Biochemist: The target is a putative bacterial Zn-dependent protease, possibly just one domain of it.

Its sequence is: MEDEMTDEQHTPDRTHGEAPEAPETPEAVVGSAEPPVRLTAPVLRFPGGPGSGDLSRAFREAHDLLSRSAPREALEVLGPALAQEPGNTGLRTLRAWAFLLRAQLARAEEELRALVEENPGDDWVRHALGRTLERQSRYAEALPHLRLAAAMTGDPEHEYDVLRVERLASGV

Our starting minibinder, 69 residues long, is: SQQEVLEVMMAKAREFEGTGAYRALMNIYNQIRALSESSEPGAPALFRYRADVFFTLVEQLERARRRRQ

What site does it cover?

Structural biologist: A patch of helices and loops, with nonpolar Pro120, Leu148, Ala151 and Met152 among charged Glu117, Glu118, Arg126, Arg147 and Glu159. Residues numbered above 100 are always the target's, and substitutions are always in the binder, which presents helices 2 and 3. All the structures and outcomes here are computed, not measured.

Biochemist: In helix 3, Arg50 forms a salt bridge with Glu159, and Ala64 rests against Pro120. Would ordering p.Arg50Ala with p.Ala64Ser give me a better binder?

Structural biologist: No, a far worse one is predicted. The variant cannot be placed reliably on the target. Losing the charge pair or putting a hydroxyl beside Pro120 could each contribute.

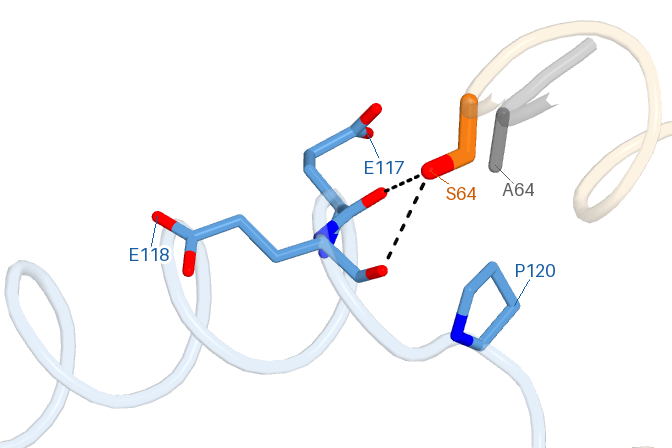
The p.Ala64Ser substitution, with the old side chain gray, the new one orange, and target Glu117, Glu118 and Pro120 blue. Dashes in these pictures mark polar contacts in a single prediction; the text counts only contacts that most of the models share.

Biochemist: Gln31, in helix 2, hydrogen-bonds to the backbone of Ala151. What is the expected outcome of p.Gln31Glu?

Structural biologist: Likely impaired relative to the parent, our best design so far. Glu31 has no stable contact, and the binder shifts. Glutamate lacks the amide that probably donates a hydrogen bond to the backbone carbonyl.

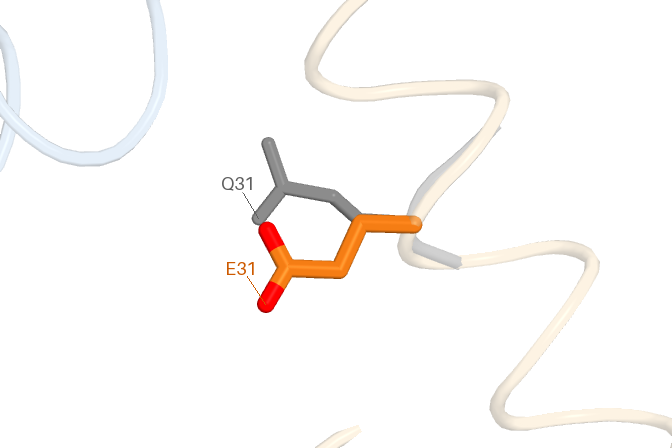
The p.Gln31Glu substitution, with the parent overlaid on the new pose.

Biochemist: Ala24, also in helix 2, touches Met152. If we introduced p.Ala24Met, plus p.Gln31Thr at that hydrogen bond, should we expect improvement?

Structural biologist: No, expect a steep decline. Met24 reaches Gly121 and Met152, but the binder moves, Thr31 disengages, and binder Asn27 loses its hydrogen bond to the Met152 backbone. Threonine may be too short, methionine too bulky, or both.

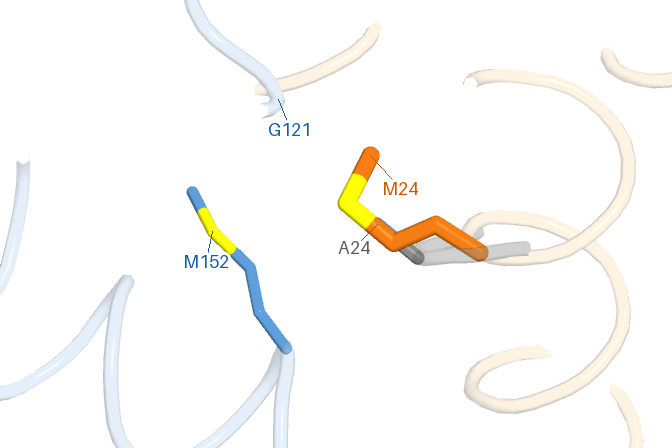
The p.Ala24Met substitution beside target Gly121 and Met152.

Biochemist: Leu61, in helix 3, lies against Pro120. Does pairing p.Leu61Ile with p.Ala24Met reduce binding?

Structural biologist: Yes, predicted binding falls sharply. Met24 again meets Gly121 and Met152 in a shifted pose, while Ile61 only grazes Pro120. Methionine's recurrence makes it a suspect, but neither variant isolates it.

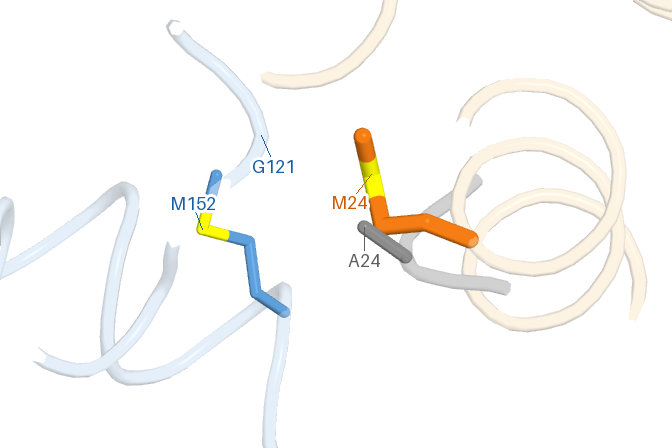
Target Gly121 and Met152 around p.Ala24Met.

Biochemist: Tag p.Arg50Phe, which replaces only the partner of Glu159, as better, worse or a tie.

Structural biologist: Worse, by prediction. Phe50 leans on Ala151, the pose changes, and Asn27 gains contact with Met152. That packing apparently cannot make up for the salt bridge.

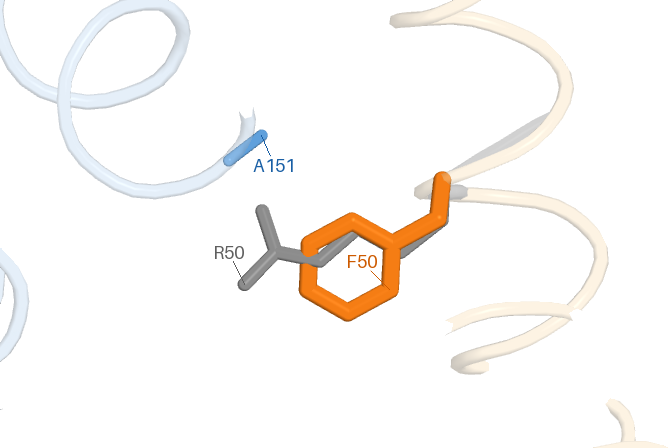
The p.Arg50Phe substitution near target Ala151, with the parent overlaid on the new pose.

Biochemist: Arg23 in helix 2 has no lasting contact, while Tyr49 in helix 3 lies against Arg147. Would p.Arg23Glu with p.Tyr49Asp give me a better binder?

Structural biologist: No, an equivalent one is predicted. Neither new residue engages the target, the binder shifts, and its Val53 leaves Ala151. The tyrosine contact seems dispensable here. The parent stays.

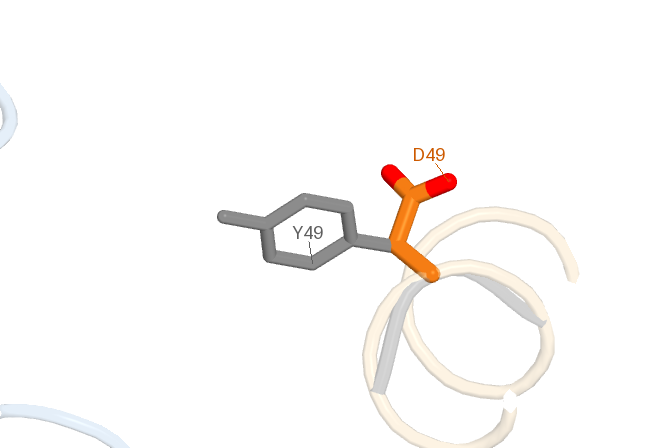
The p.Tyr49Asp substitution, with the parent superimposed on the new pose.

Biochemist: In helix 2, Asn27 bonds to the Met152 backbone, and Ile28 touches Ala151 and Met152. What is expected of p.Asn27Leu with p.Ile28Leu?

Structural biologist: Likely severely impaired. Leu27 contacts Thr153 instead, Leu28 keeps only Ala151, and Gln31 loses its hydrogen bond too. Losing both backbone bonds is a plausible cause, though the substitutions' effects cannot be separated.

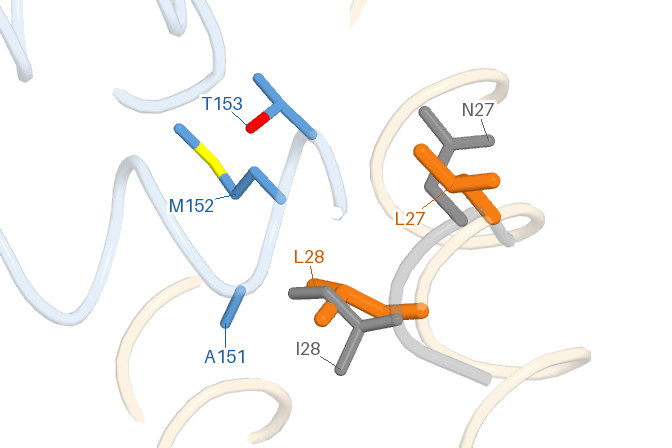
The p.Asn27Leu and p.Ile28Leu substitutions with target Ala151, Met152 and Thr153.

Biochemist: If we introduced p.Ile28Trp at that Ala151 and Met152 contact, with p.Arg50Thr at the Glu159 bridge, should we expect improvement?

Structural biologist: No, expect a large decline. No trustworthy arrangement emerges, so the new contacts are unknown. Tryptophan may overcrowd the site, and threonine cannot supply a positive charge.

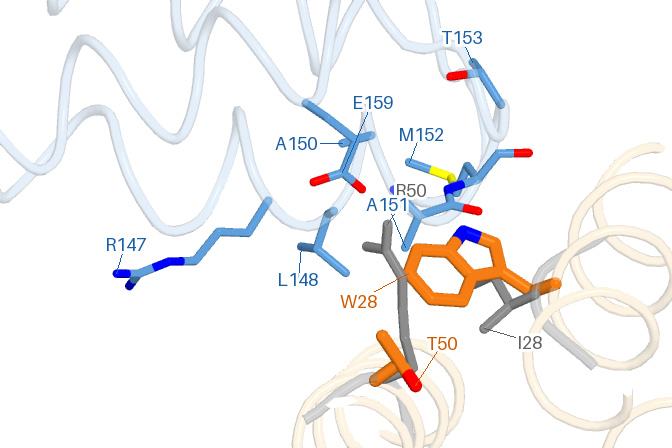
The p.Ile28Trp and p.Arg50Thr variant laid onto the parent's pose, with target residues including Ala151, Met152 and Glu159.

Biochemist: In helix 3, Leu57 spans Pro120 and Met152, and Arg67 both presses against Glu117 and pairs with its charge. Does p.Leu57Phe with p.Arg67Lys reduce binding?

Structural biologist: Yes, it reduces modelled binding. Phe57 adds Gly121 and Leu148, Lys67 keeps only the salt bridge, and Val53 loses Ala151 as the binder moves. The larger ring may unseat its neighbours, so extra contacts need not mean a better fit.

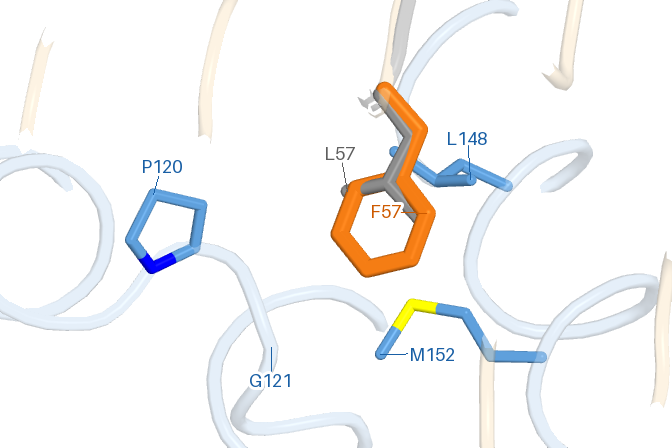
The p.Leu57Phe substitution among target Pro120, Gly121, Leu148 and Met152, with the parent overlaid on the new pose.

Biochemist: Ala24 touches Met152, whereas Leu35, further along helix 2, has no regular partner. How would you tag p.Ala24Pro with p.Leu35Ala?

Structural biologist: Better, by prediction, and both substitutions enter the parent. Pro24 nestles against Gly121 and Met152, while Ala35 stays uninvolved. The compact ring may fill space without displacing the binder, although position 35 could contribute indirectly.

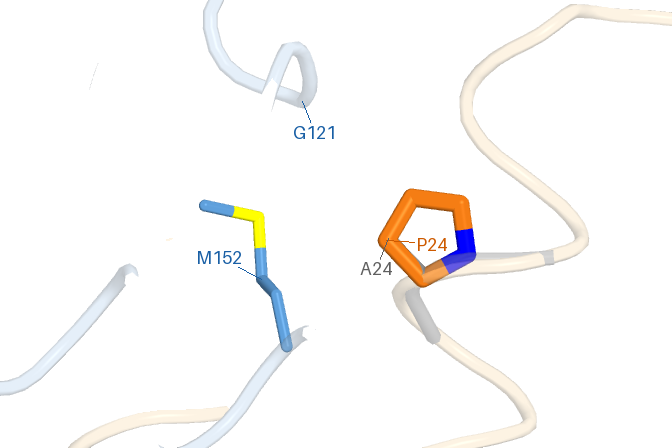
The p.Ala24Pro substitution beside target Gly121 and Met152.

Biochemist: In this parent, Arg50 touches Ala151 and pairs with Glu159. Arg68, at the end of helix 3, hydrogen-bonds to the Glu118 backbone. Would ordering p.Arg50Lys with p.Arg68Tyr give me a better binder?

Structural biologist: Yes, a better one is predicted, and both carry forward. Lys50 keeps the bridge, Tyr68 lies against Glu117 and Glu118, and Arg67 regains a bridge to Glu117, though Val53 loses Ala151. Preserving the charge while adding a broad aromatic contact may explain the gain.

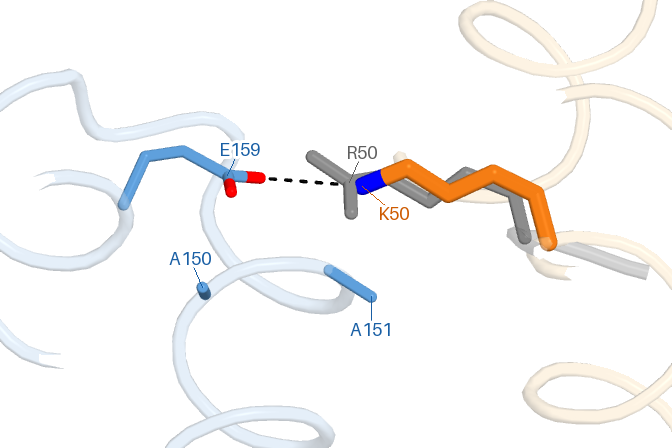
The p.Arg50Lys substitution with target Ala150, Ala151 and Glu159.

Biochemist: Gln31 still bonds to Ala151, and Tyr49 still meets Arg147. Give me the expected outcome of p.Gln31Tyr with p.Tyr49Pro.

Structural biologist: Likely greatly impaired, with no dependable binding geometry. Tyrosine probably cannot reproduce the glutamine's bond, and proline, lacking a backbone amide hydrogen, may disrupt helix 3.

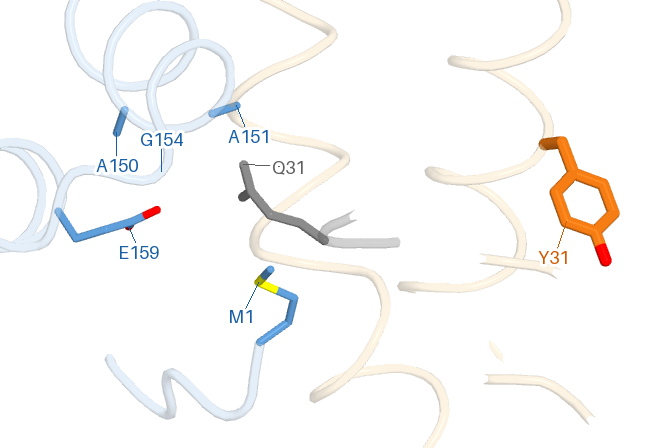
The p.Gln31Tyr substitution laid onto the parent's pose, with target residues including Ala150, Ala151, Gly154 and Glu159.

Biochemist: Ala34, in helix 2, makes no consistent target contact. Should we expect p.Ala34Val to improve the binder?

Structural biologist: No, expect a major decline. Val34 makes none either, yet the pose moves. The contacts don't explain this, though a beta-branched residue may disturb the binder's own helix.

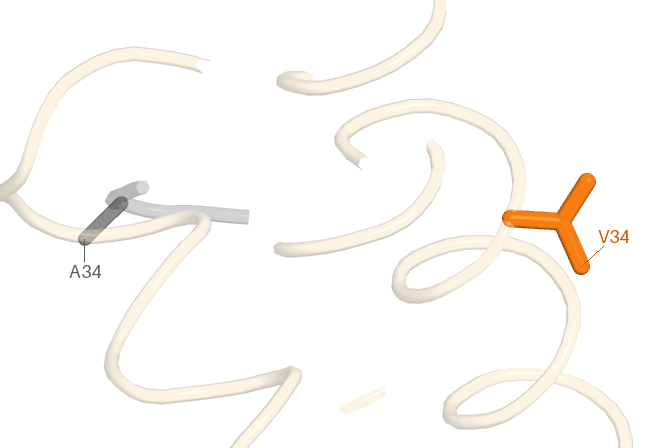
The p.Ala34Val substitution, with the parent overlaid on the new pose.

Biochemist: Leu57 covers Pro120 and Met152, and Tyr68 covers Glu117 and Glu118. Does p.Leu57Val with p.Tyr68Phe reduce binding?

Structural biologist: Yes, a reduction is predicted. Phe68 retains both contacts, but Val57 reaches only Met152. Valine is probably too short to span the site, though the missing tyrosine hydroxyl could also matter.

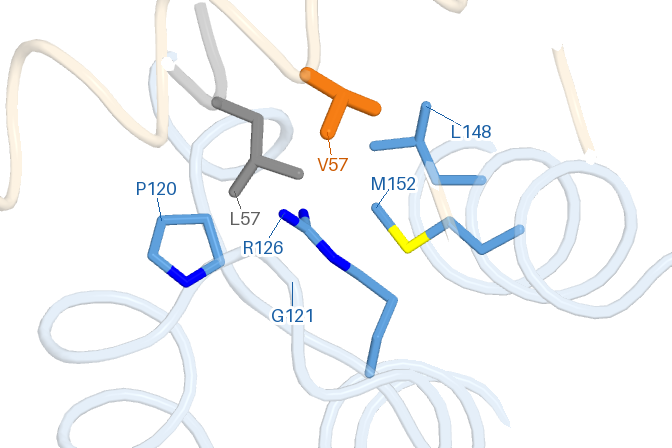
The p.Leu57Val substitution among target Pro120, Gly121, Arg126, Leu148 and Met152.

Biochemist: Pro24 sits against Gly121 and Met152, and Arg67 pairs with Glu117. Is p.Pro24Ser with p.Arg67Ala better, worse or a tie?

Structural biologist: Worse, as computed. Ser24 touches Met152 and hydrogen-bonds to the Gly121 backbone, while Ala67 loses touch with the target. The new bond apparently does not offset giving up the ring and the salt bridge together.

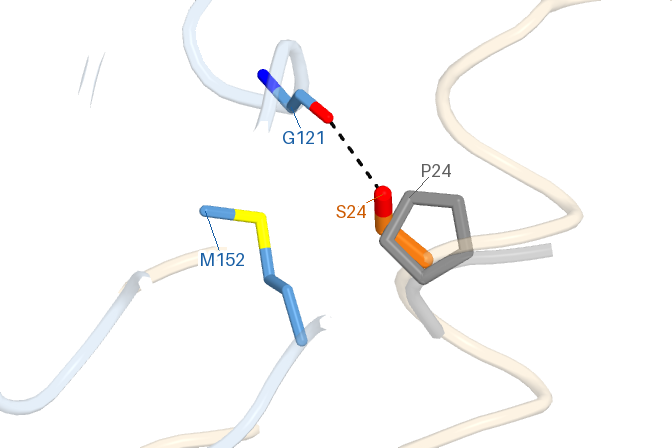
The p.Pro24Ser substitution beside target Gly121 and Met152.

Biochemist: Val53, in helix 3, now touches only Leu148. Would ordering p.Val53Leu give me a better binder?

Structural biologist: Yes, a better one is predicted, and it becomes the parent. Leu53 reaches Arg147, Leu148 and Ala151. This substitution stands alone, so it earns the credit, probably because the longer nonpolar side chain fills space that valine leaves open.

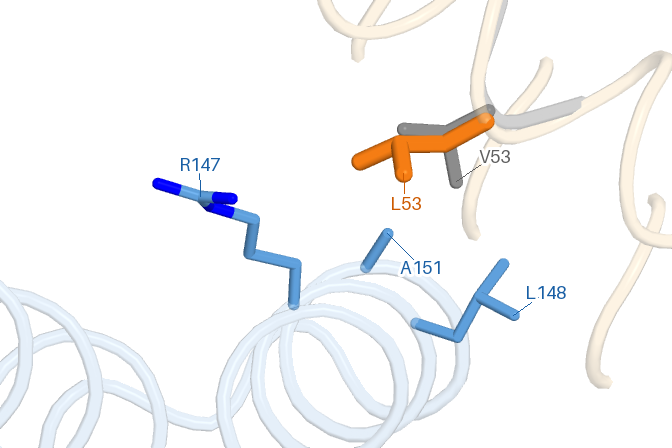
The p.Val53Leu substitution with target Arg147, Leu148 and Ala151.

Biochemist: Pro44, early in helix 3, has no persistent target contact. What is the expected outcome of p.Pro44Ala?

Structural biologist: Likely comparable to the parent, so it is not kept. Ala44 is equally uninvolved, although Pro24 recovers a Gly121 contact absent from the current parent. Position 44 seems to accept either residue.

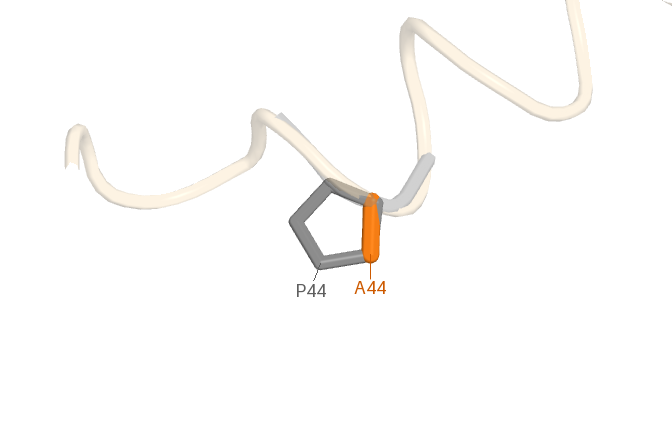
A close-up of the binder's p.Pro44Ala substitution.

Biochemist: So the parent's Pro24 touches just Met152, while Leu53 meets Arg147, Leu148 and Ala151. If we introduced p.Pro24Trp with p.Leu53Asp, should we expect improvement?

Structural biologist: No, expect a sharp decline. Trp24 bonds to the Gly121 backbone and spreads over Gly121, Asp123, Met152 and Thr153. However, the binder shifts, Asp53 keeps only Leu148 and Ala151, and Tyr49 loses Arg147. A charge against nonpolar residues is probably costly, and tryptophan's bulk may be too.

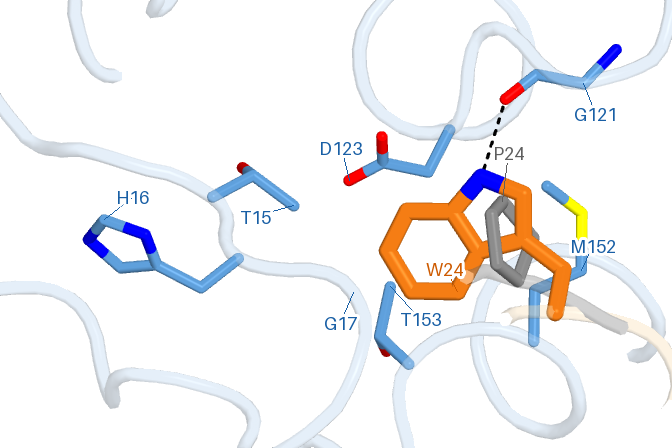
The p.Pro24Trp substitution with target residues including Gly121, Asp123, Met152 and Thr153.

Biochemist: Which design ranks best overall?

Structural biologist: The one carrying p.Ala24Pro, p.Leu35Ala, p.Arg50Lys, p.Val53Leu and p.Arg68Tyr. It is predicted to be far better than the start, with a confidently modelled interface.

Its sequence is: SQQEVLEVMMAKAREFEGTGAYRPLMNIYNQIRAASESSEPGAPALFRYKADLFFTLVEQLERARRRYQ

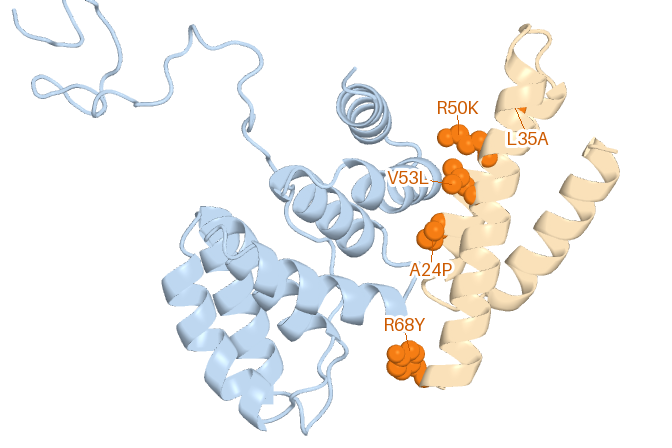
The final complex, with the target pale blue, the binder pale orange, and side chains that differ from the start as orange spheres.

Biochemist: What does this target want from a binder?

Structural biologist: The predictions favor closely fitted nonpolar side chains with well-placed polar anchors. On helix 2, that means compact Pro24 against Met152, Ile28 against Ala151 and Met152, and the amides of Asn27 and Gln31 bonding to the target's backbone.

On helix 3, they favor a positive charge at 50 for Glu159, leucine at 53 across Arg147, Leu148 and Ala151, and leucine at 57 between Pro120 and Met152. Gln60, Leu61 and Ala64 gather around Pro120, with Gln60, never varied, also bonding to Arg126. Tyr68 covers Glu117 and Glu118. The Tyr49 contact looks less essential, and the Arg67 bridge is absent from the final model.

They disfavor losing the amides or the charge at 50, and placing valine at 34, even though it lies off the interface. With less certainty, because those substitutions come in pairs, they also disfavor bulk at 24 or 28, resizing 57, proline at 49 and an acid at 53.